Client: The target is a carrier domain-containing protein from Streptomyces: MINVRERLLEVLGAKFRIPADHVNDEATLKELDMDSLALVEFTLTVEEEYGATLDEDEVATLNVGQILARITEQVGEGAQ

The starting nanobody, numbered sequentially, is: DVQLVESGGGSVQAGGSLRLSCAASGKVRDVLSVGWFRQAPGKEREGVAAGFSDFTKRYYADSVKGRFTVSLDNAENTVYLQMNSLKPEDTALYYCAASGKLPKLLFSQDEWDYWGQGTQVTVSS

Folding the sequences together gives this model.
């Protein structure tokens, strides 16, 4: 099975060409050389891969650790 | 595709314990979350327990909290449900379910993509 962090590393590597050894919790997506278009593409990819919703404007300011927290906090948020 | 096989069901006296296993095979890296559901005769299927993120995040129905524990052996791609202090009300067909996404409606059946065939648990008084 895959955890939330492992899948994010796969997404960053496969779709955004960011090596896993460049990624740590304190890195922002902009520090990993993602421009505004890549950030939009990233939020769409996260929605596709996790079912999680990210705000494009907010994500531009978040580090990887904060992004992982935003993804995992959405478990159980929906109404029955 | 992902295949799920439950085992470990059986008959036990009230107060007893059982451990259920759910072995995953196939494209197991497509699985992000695993949950346990159960269906008693004449009742709707209900969620019991679920886990994700190497099962560092775990969730339980109120009716089983403190008695049931879900865990993962990721090397064997196997999820366990340890059931302690069993009650006759726990009698049901227990299902393992898996999802490639994080379930927003945690125990909604529609959030879970793959299902096992179930294992019967019978608790007698």
């Amino acid at each position: 099975m895959i955890n939330v962090r492992e899948r994010l590393l796969e997404v960053l590597g496969a779709k955004f060409r960011i090596p896993a050894d460049h990624v740590n919790d304190e890195a922002t997506l902009k520090e990993l050389d993602m421009d505004s278009l890549a950030l939009v593409e990233f939020t769409l990819t996260v929605e596709e891969e996790y079912g999680a919703t990210l705000d494009e404007d907010e994500v531009a300011t978040l580090n990887v650790g904060q992004i992982l927290a935003r993804i995992t906090e959405q478990v159980g948020e929906g109404a029955q | 595709d992902v295949q799920l096989v439950e085992s470990g069901g059986g008959s036990v006296q009230a107060g007893g314990s059982l451990r259920l296993s759910c072995a995953a095979s196939g494209k197991v890296r497509d699985v992000l979350s695993v949950g346990w559901f159960r269906q008693a005769p004449g009742k709707e299927r209900e969620g019991v327990a679920a886990g994700f993120s190497d099962f560092t995040k775990r969730y339980y129905a109120d009716s089983v909290k403190g008695r049931f524990t879900v865990s993962l052996d990721n090397a064997e791609n196997t999820v366990y449900l340890q059931m302690n202090s069993l009650k006759p009300e726990d009698t049901a067909l227990y299902y393992c379910a898996a999802s490639g996404k994080l379930p927003k409606l945690l125990f909604s059946q529609d959030e879970w993509d793959y299902w096992g065939q179930g294992t019967q648990v019978t608790v007698s008084s």

Consultant: All structures and binding outcomes here are computed predictions, not measurements.

Client: The first step is V31I. In the binder's CDR1, V31 rests against target M1 and shares a backbone hydrogen bond with I2. Which word fits the predicted binding: stronger or weaker?

Consultant: Stronger, so this becomes the running best. I31 keeps both contacts, and its extra carbon may fit more snugly against the methionine.

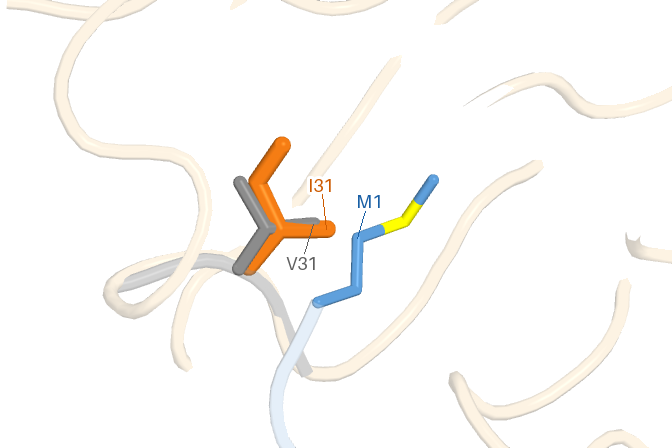
V31I beside target M1, with the old side chain gray, the new one orange and the target blue. Throughout, dashed lines are the polar contacts of just the one model drawn; the text follows the consensus of the predictions, so the two can differ.

Client: In CDR3, L102 touches target V4, Y50, I71 and V75, while binder L105 meets target G78 and A79. Any benefit from L102I+L105R?

Consultant: Yes, a predicted benefit, and both carry forward. I102 keeps a backbone bond to target Y50 and trades V4 for Q74, while R105 only grazes the target's tail. Isoleucine may suit this hydrophobic patch, but neither mutation can be credited alone.

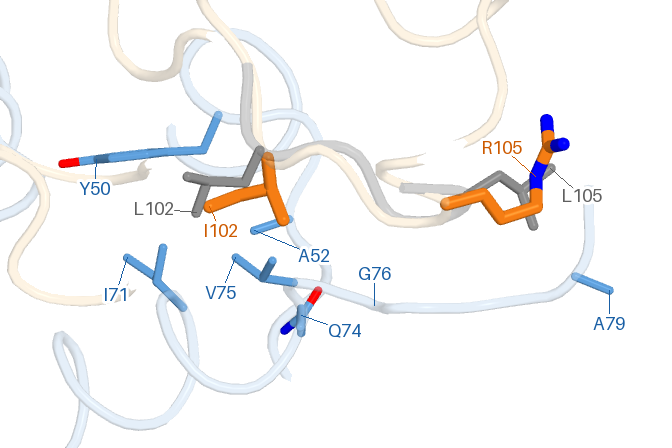
L102I+L105R with target Y50, I71, Q74, V75 and A79.

Client: D54 in CDR2 now just brushes target N3. Weaker or stronger with D54R?

Consultant: Far weaker in the prediction, with no reliable pose. A long, positive side chain may be unwelcome near target R5 and R7.

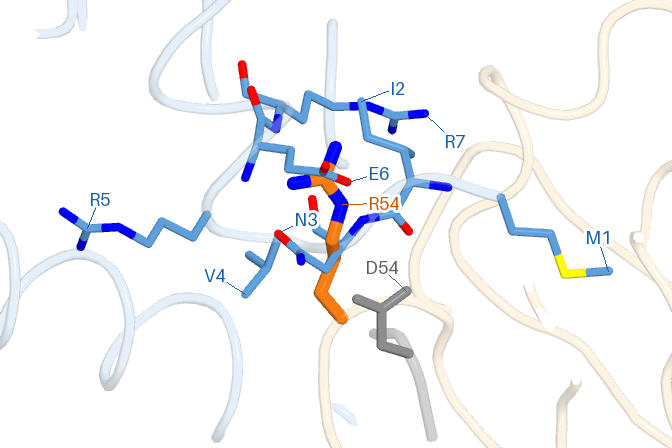
D54R laid onto the earlier pose, with target M1 through R7.

Client: Binder I102 lies against target Y50, I71, Q74 and V75. Would you call I102V stronger or weaker?

Consultant: Predicted binding is far weaker. The binder cannot be placed with confidence; perhaps valine is too short to fill the patch.

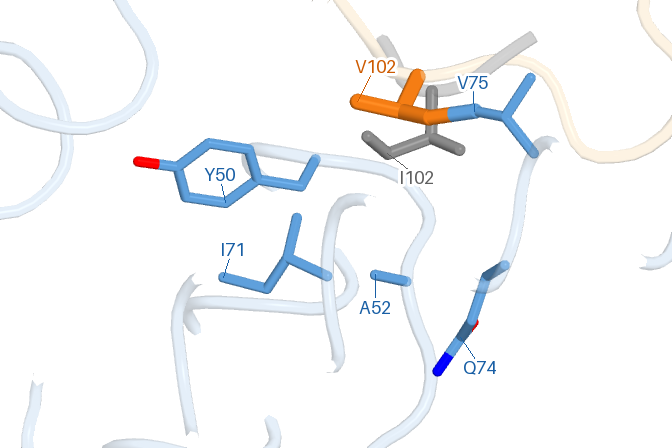
I102V among target Y50, A52, I71, Q74 and V75.

Client: Does I102F bring any benefit against those same residues?

Consultant: None. It is a large predicted liability, again without a dependable pose. The ring may be too bulky for a site that accommodates leucine and isoleucine.

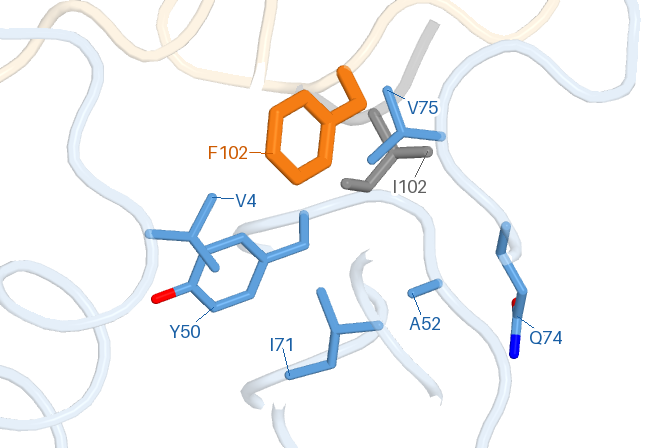
I102F among target V4, Y50, I71, Q74 and V75.

Client: F52 in CDR2 leans on target T72 and V75. Is the binder weaker or stronger with F52L?

Consultant: Stronger, as modelled, making a new running best. L52 keeps target T72 and exchanges V75 for V4, while binder K104 regains a backbone bond to target E77. Leucine may settle more easily between the helices.

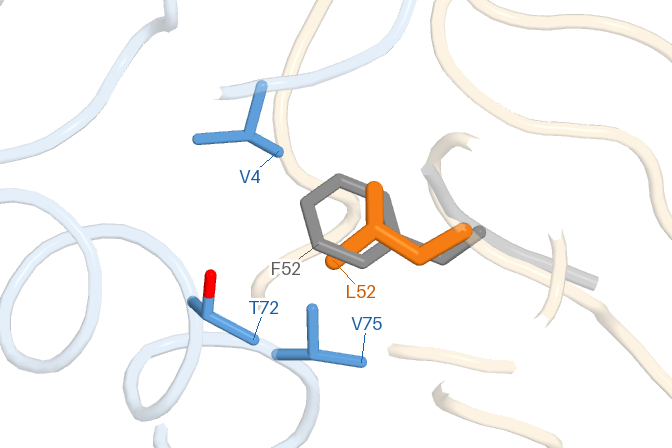
F52L with target V4, T72 and V75.

Client: R29 in CDR1 forms a salt bridge with target E10. Which describes R29S: stronger or weaker?

Consultant: Far weaker, by prediction. Serine only skims target I2 and R7, and losing the charge pair is the likely cost.

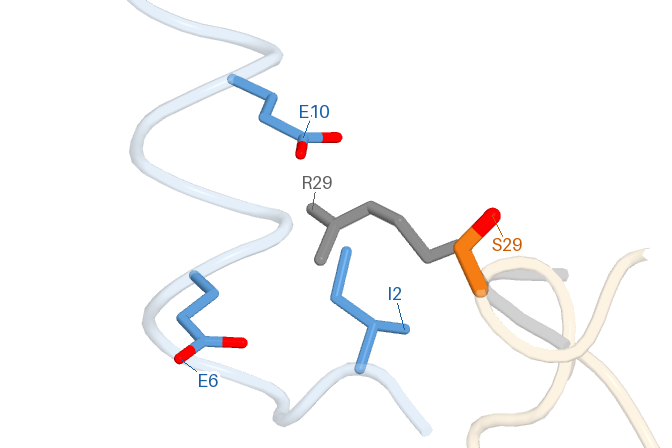
R29S with target I2, E6 and E10.

Client: Binder L52 sits against target V4 and T72. Anything to gain from L52S?

Consultant: No, a large loss is predicted. S52 scarcely reaches T72, and despite new contacts at the target's N-terminus, binder I31 loses its backbone bond there. A small polar residue probably leaves hydrophobic space unfilled.

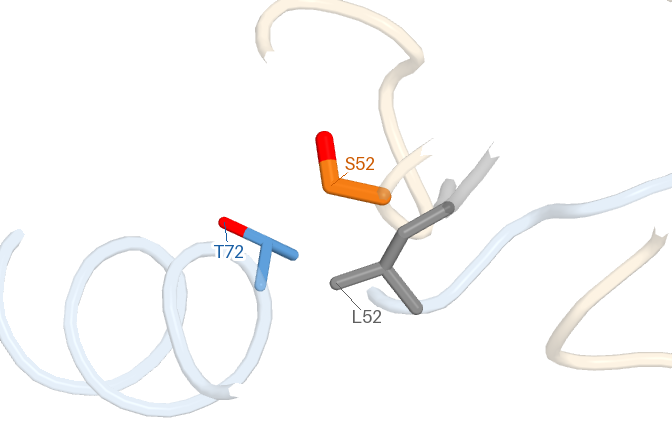
L52S near target T72, with the old binder laid onto the new pose.

Client: D30 in CDR1 hydrogen-bonds to target R7 through its own backbone. Weaker or stronger with D30Y?

Consultant: Neither; predicted binding is about equal, so D30 stays. Binder I102 loses its packing against target Y50, but the R7 bond survives, presumably because it needs no particular side chain.

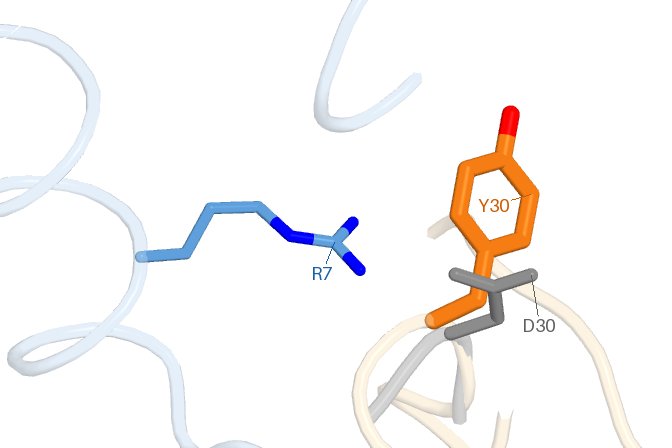
D30Y beside target R7.

Client: Binder I102 occupies the patch around target Y50, and R105 now rests on target G78 and A79. Any benefit from I102F+R105V?

Consultant: None. The pair is predicted to be far worse, with no trustworthy pose. I102F alone does similar damage, and R105V does not rescue it.

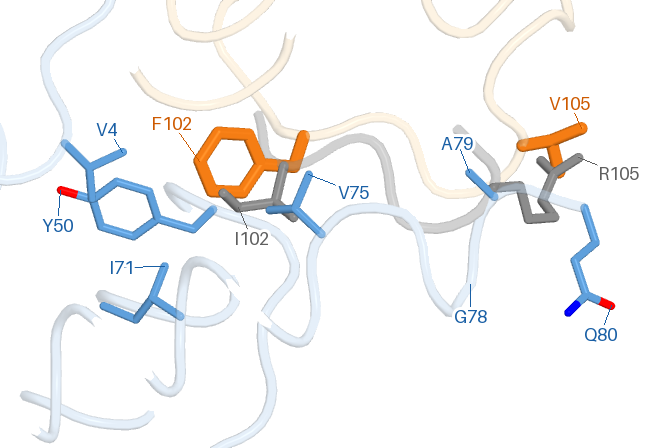
I102F+R105V with target Y50, I71, V75, G78 and A79.

Client: Next to I102 and its patch, binder P103 touches target V75 and pairs backbones with G76. Stronger or weaker for I102E+P103R?

Consultant: Far weaker is the prediction, and the pose is unresolved. Burying a charge at 102 could be responsible, though the two effects cannot be separated.

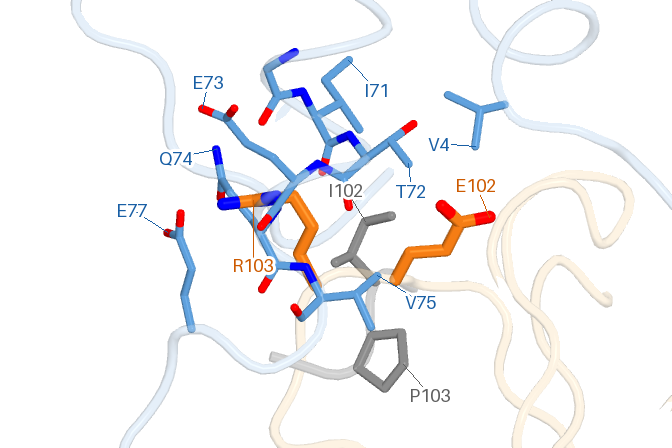
I102E+P103R laid onto the earlier pose, with target V4, R70 through V75, and E77.

Client: Does P103V alone help, replacing that proline beside target V75 and G76?

Consultant: Yes, a predicted benefit, and it joins the running best. V103 keeps the G76 bond but leaves V75. Binder K57, Y59 and K104 gain packing on target V75, G76 and E77 respectively, while some contacts lapse, including binder L52 with target T72. Removing proline's constraint may let the loop resettle.

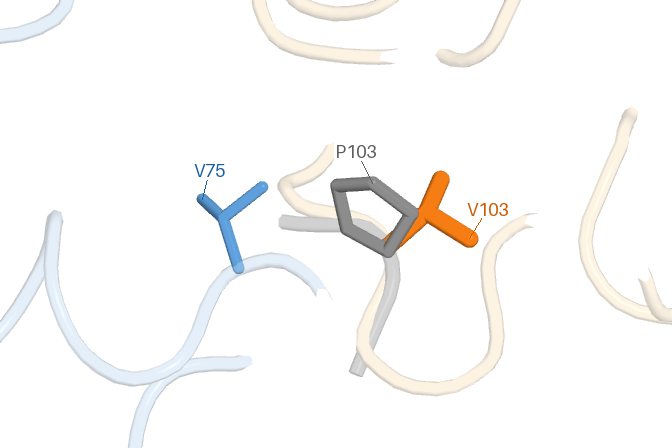
P103V beside target V75.

Client: Binder D30 still bonds to target R7. Weaker or stronger with D30L?

Consultant: Neither, as computed, and the running best stands. Leucine keeps the bond as tyrosine does, again suggesting that the backbone is what matters.

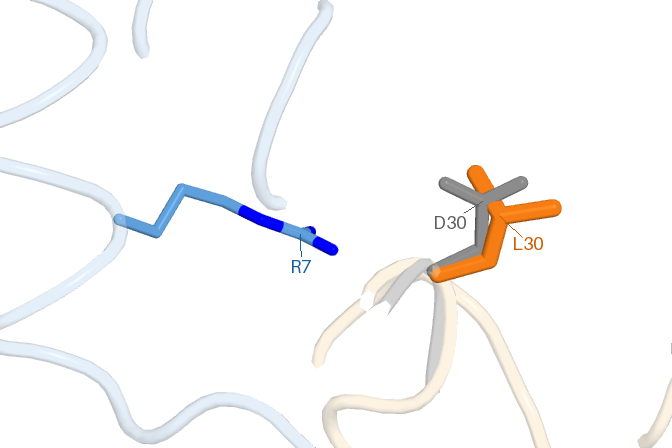
D30L beside target R7.

Client: Binder R29 pairs with target E10, and L106 in CDR3 covers target V75 and G76. Which word suits R29S+L106V: stronger or weaker?

Consultant: Neither; about equal in the prediction, so neither is kept. The salt bridge disappears, and both new residues make only glancing contact. Binder Y59 regains target V75, but the contacts don't explain why R29S is tolerated now. L106V or the intervening P103V might compensate.

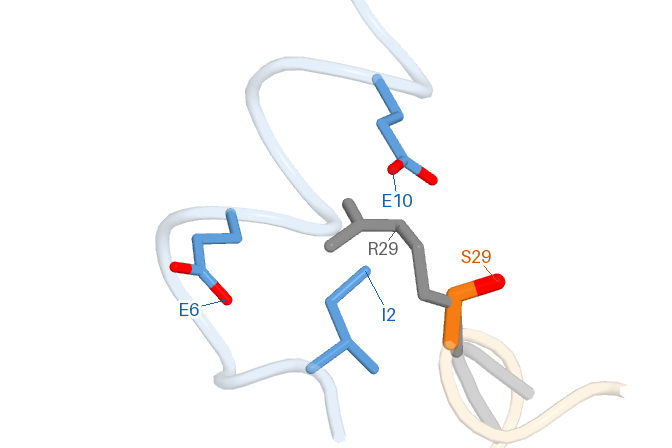
R29S with target I2, E6 and E10.

Client: The backbone of G100 in CDR3 also bonds to target R7. Any benefit from G100S?

Consultant: No predicted benefit and no harm, so glycine stays. The bond persists, and there seems to be room for a small side chain.

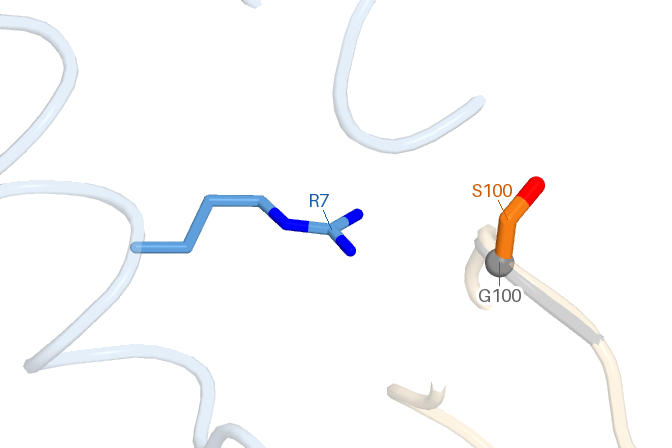
G100S beside target R7.

Client: Binder L52 now nestles against target V4 and V75. Weaker or stronger with L52I?

Consultant: Far weaker, as modelled. I52 trades target V4 for T72. CDR1 gains some contacts, but binder L32 loses target I2 and N3, and binder V34 loses target M1. Branching next to the backbone, which leucine and phenylalanine lack, may disturb the fit.

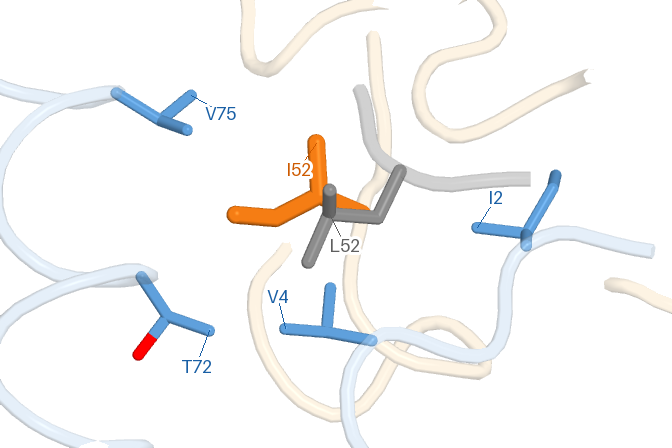
L52I with target I2, V4, T72 and V75.

Client: Which design is best overall?

Consultant: The one with V31I+F52L+L102I+P103V+L105R, predicted to bind far better than the start, with a confidently modelled interface: DVQLVESGGGSVQAGGSLRLSCAASGKVRDILSVGWFRQAPGKEREGVAAGLSDFTKRYYADSVKGRFTVSLDNAENTVYLQMNSLKPEDTALYYCAASGKIVKRLFSQDEWDYWGQGTQVTVSS

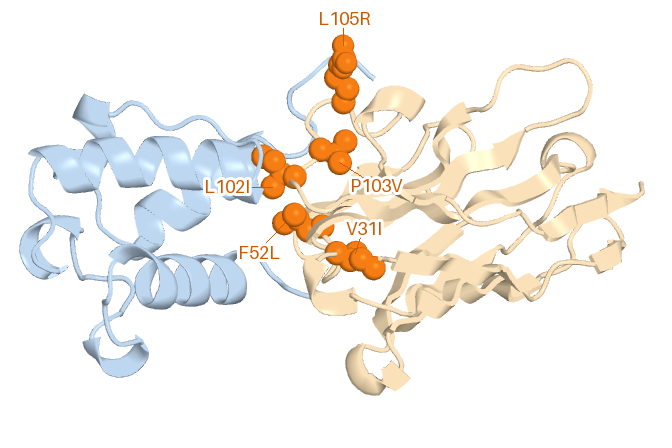
The whole final complex, with the target pale blue, the binder pale orange and the mutated side chains as orange spheres.

Client: What does this target want from a binder?

Consultant: The predictions favor closely fitted aliphatic side chains: isoleucine at binder position 31 against target M1, leucine at 52 against target V4 and V75, and isoleucine at 102 against target Y50 and V75. Binder L32 and K104 also make extensive contacts, though no step tests them.

They favor valine over proline at 103, where CDR3 pairs backbones with the target's tail. Arginine at 29, facing target E10, is the safer choice, although its importance seems to depend on context. Positions 30 and 100 hold target R7 through their backbones and tolerate the substitutions tried.

They argue against arginine at 54, serine or isoleucine at 52, and valine, phenylalanine or possibly a charge at 102. At both 52 and 102, hydrophobicity alone appears insufficient: the side chain's size and branching must also match the site.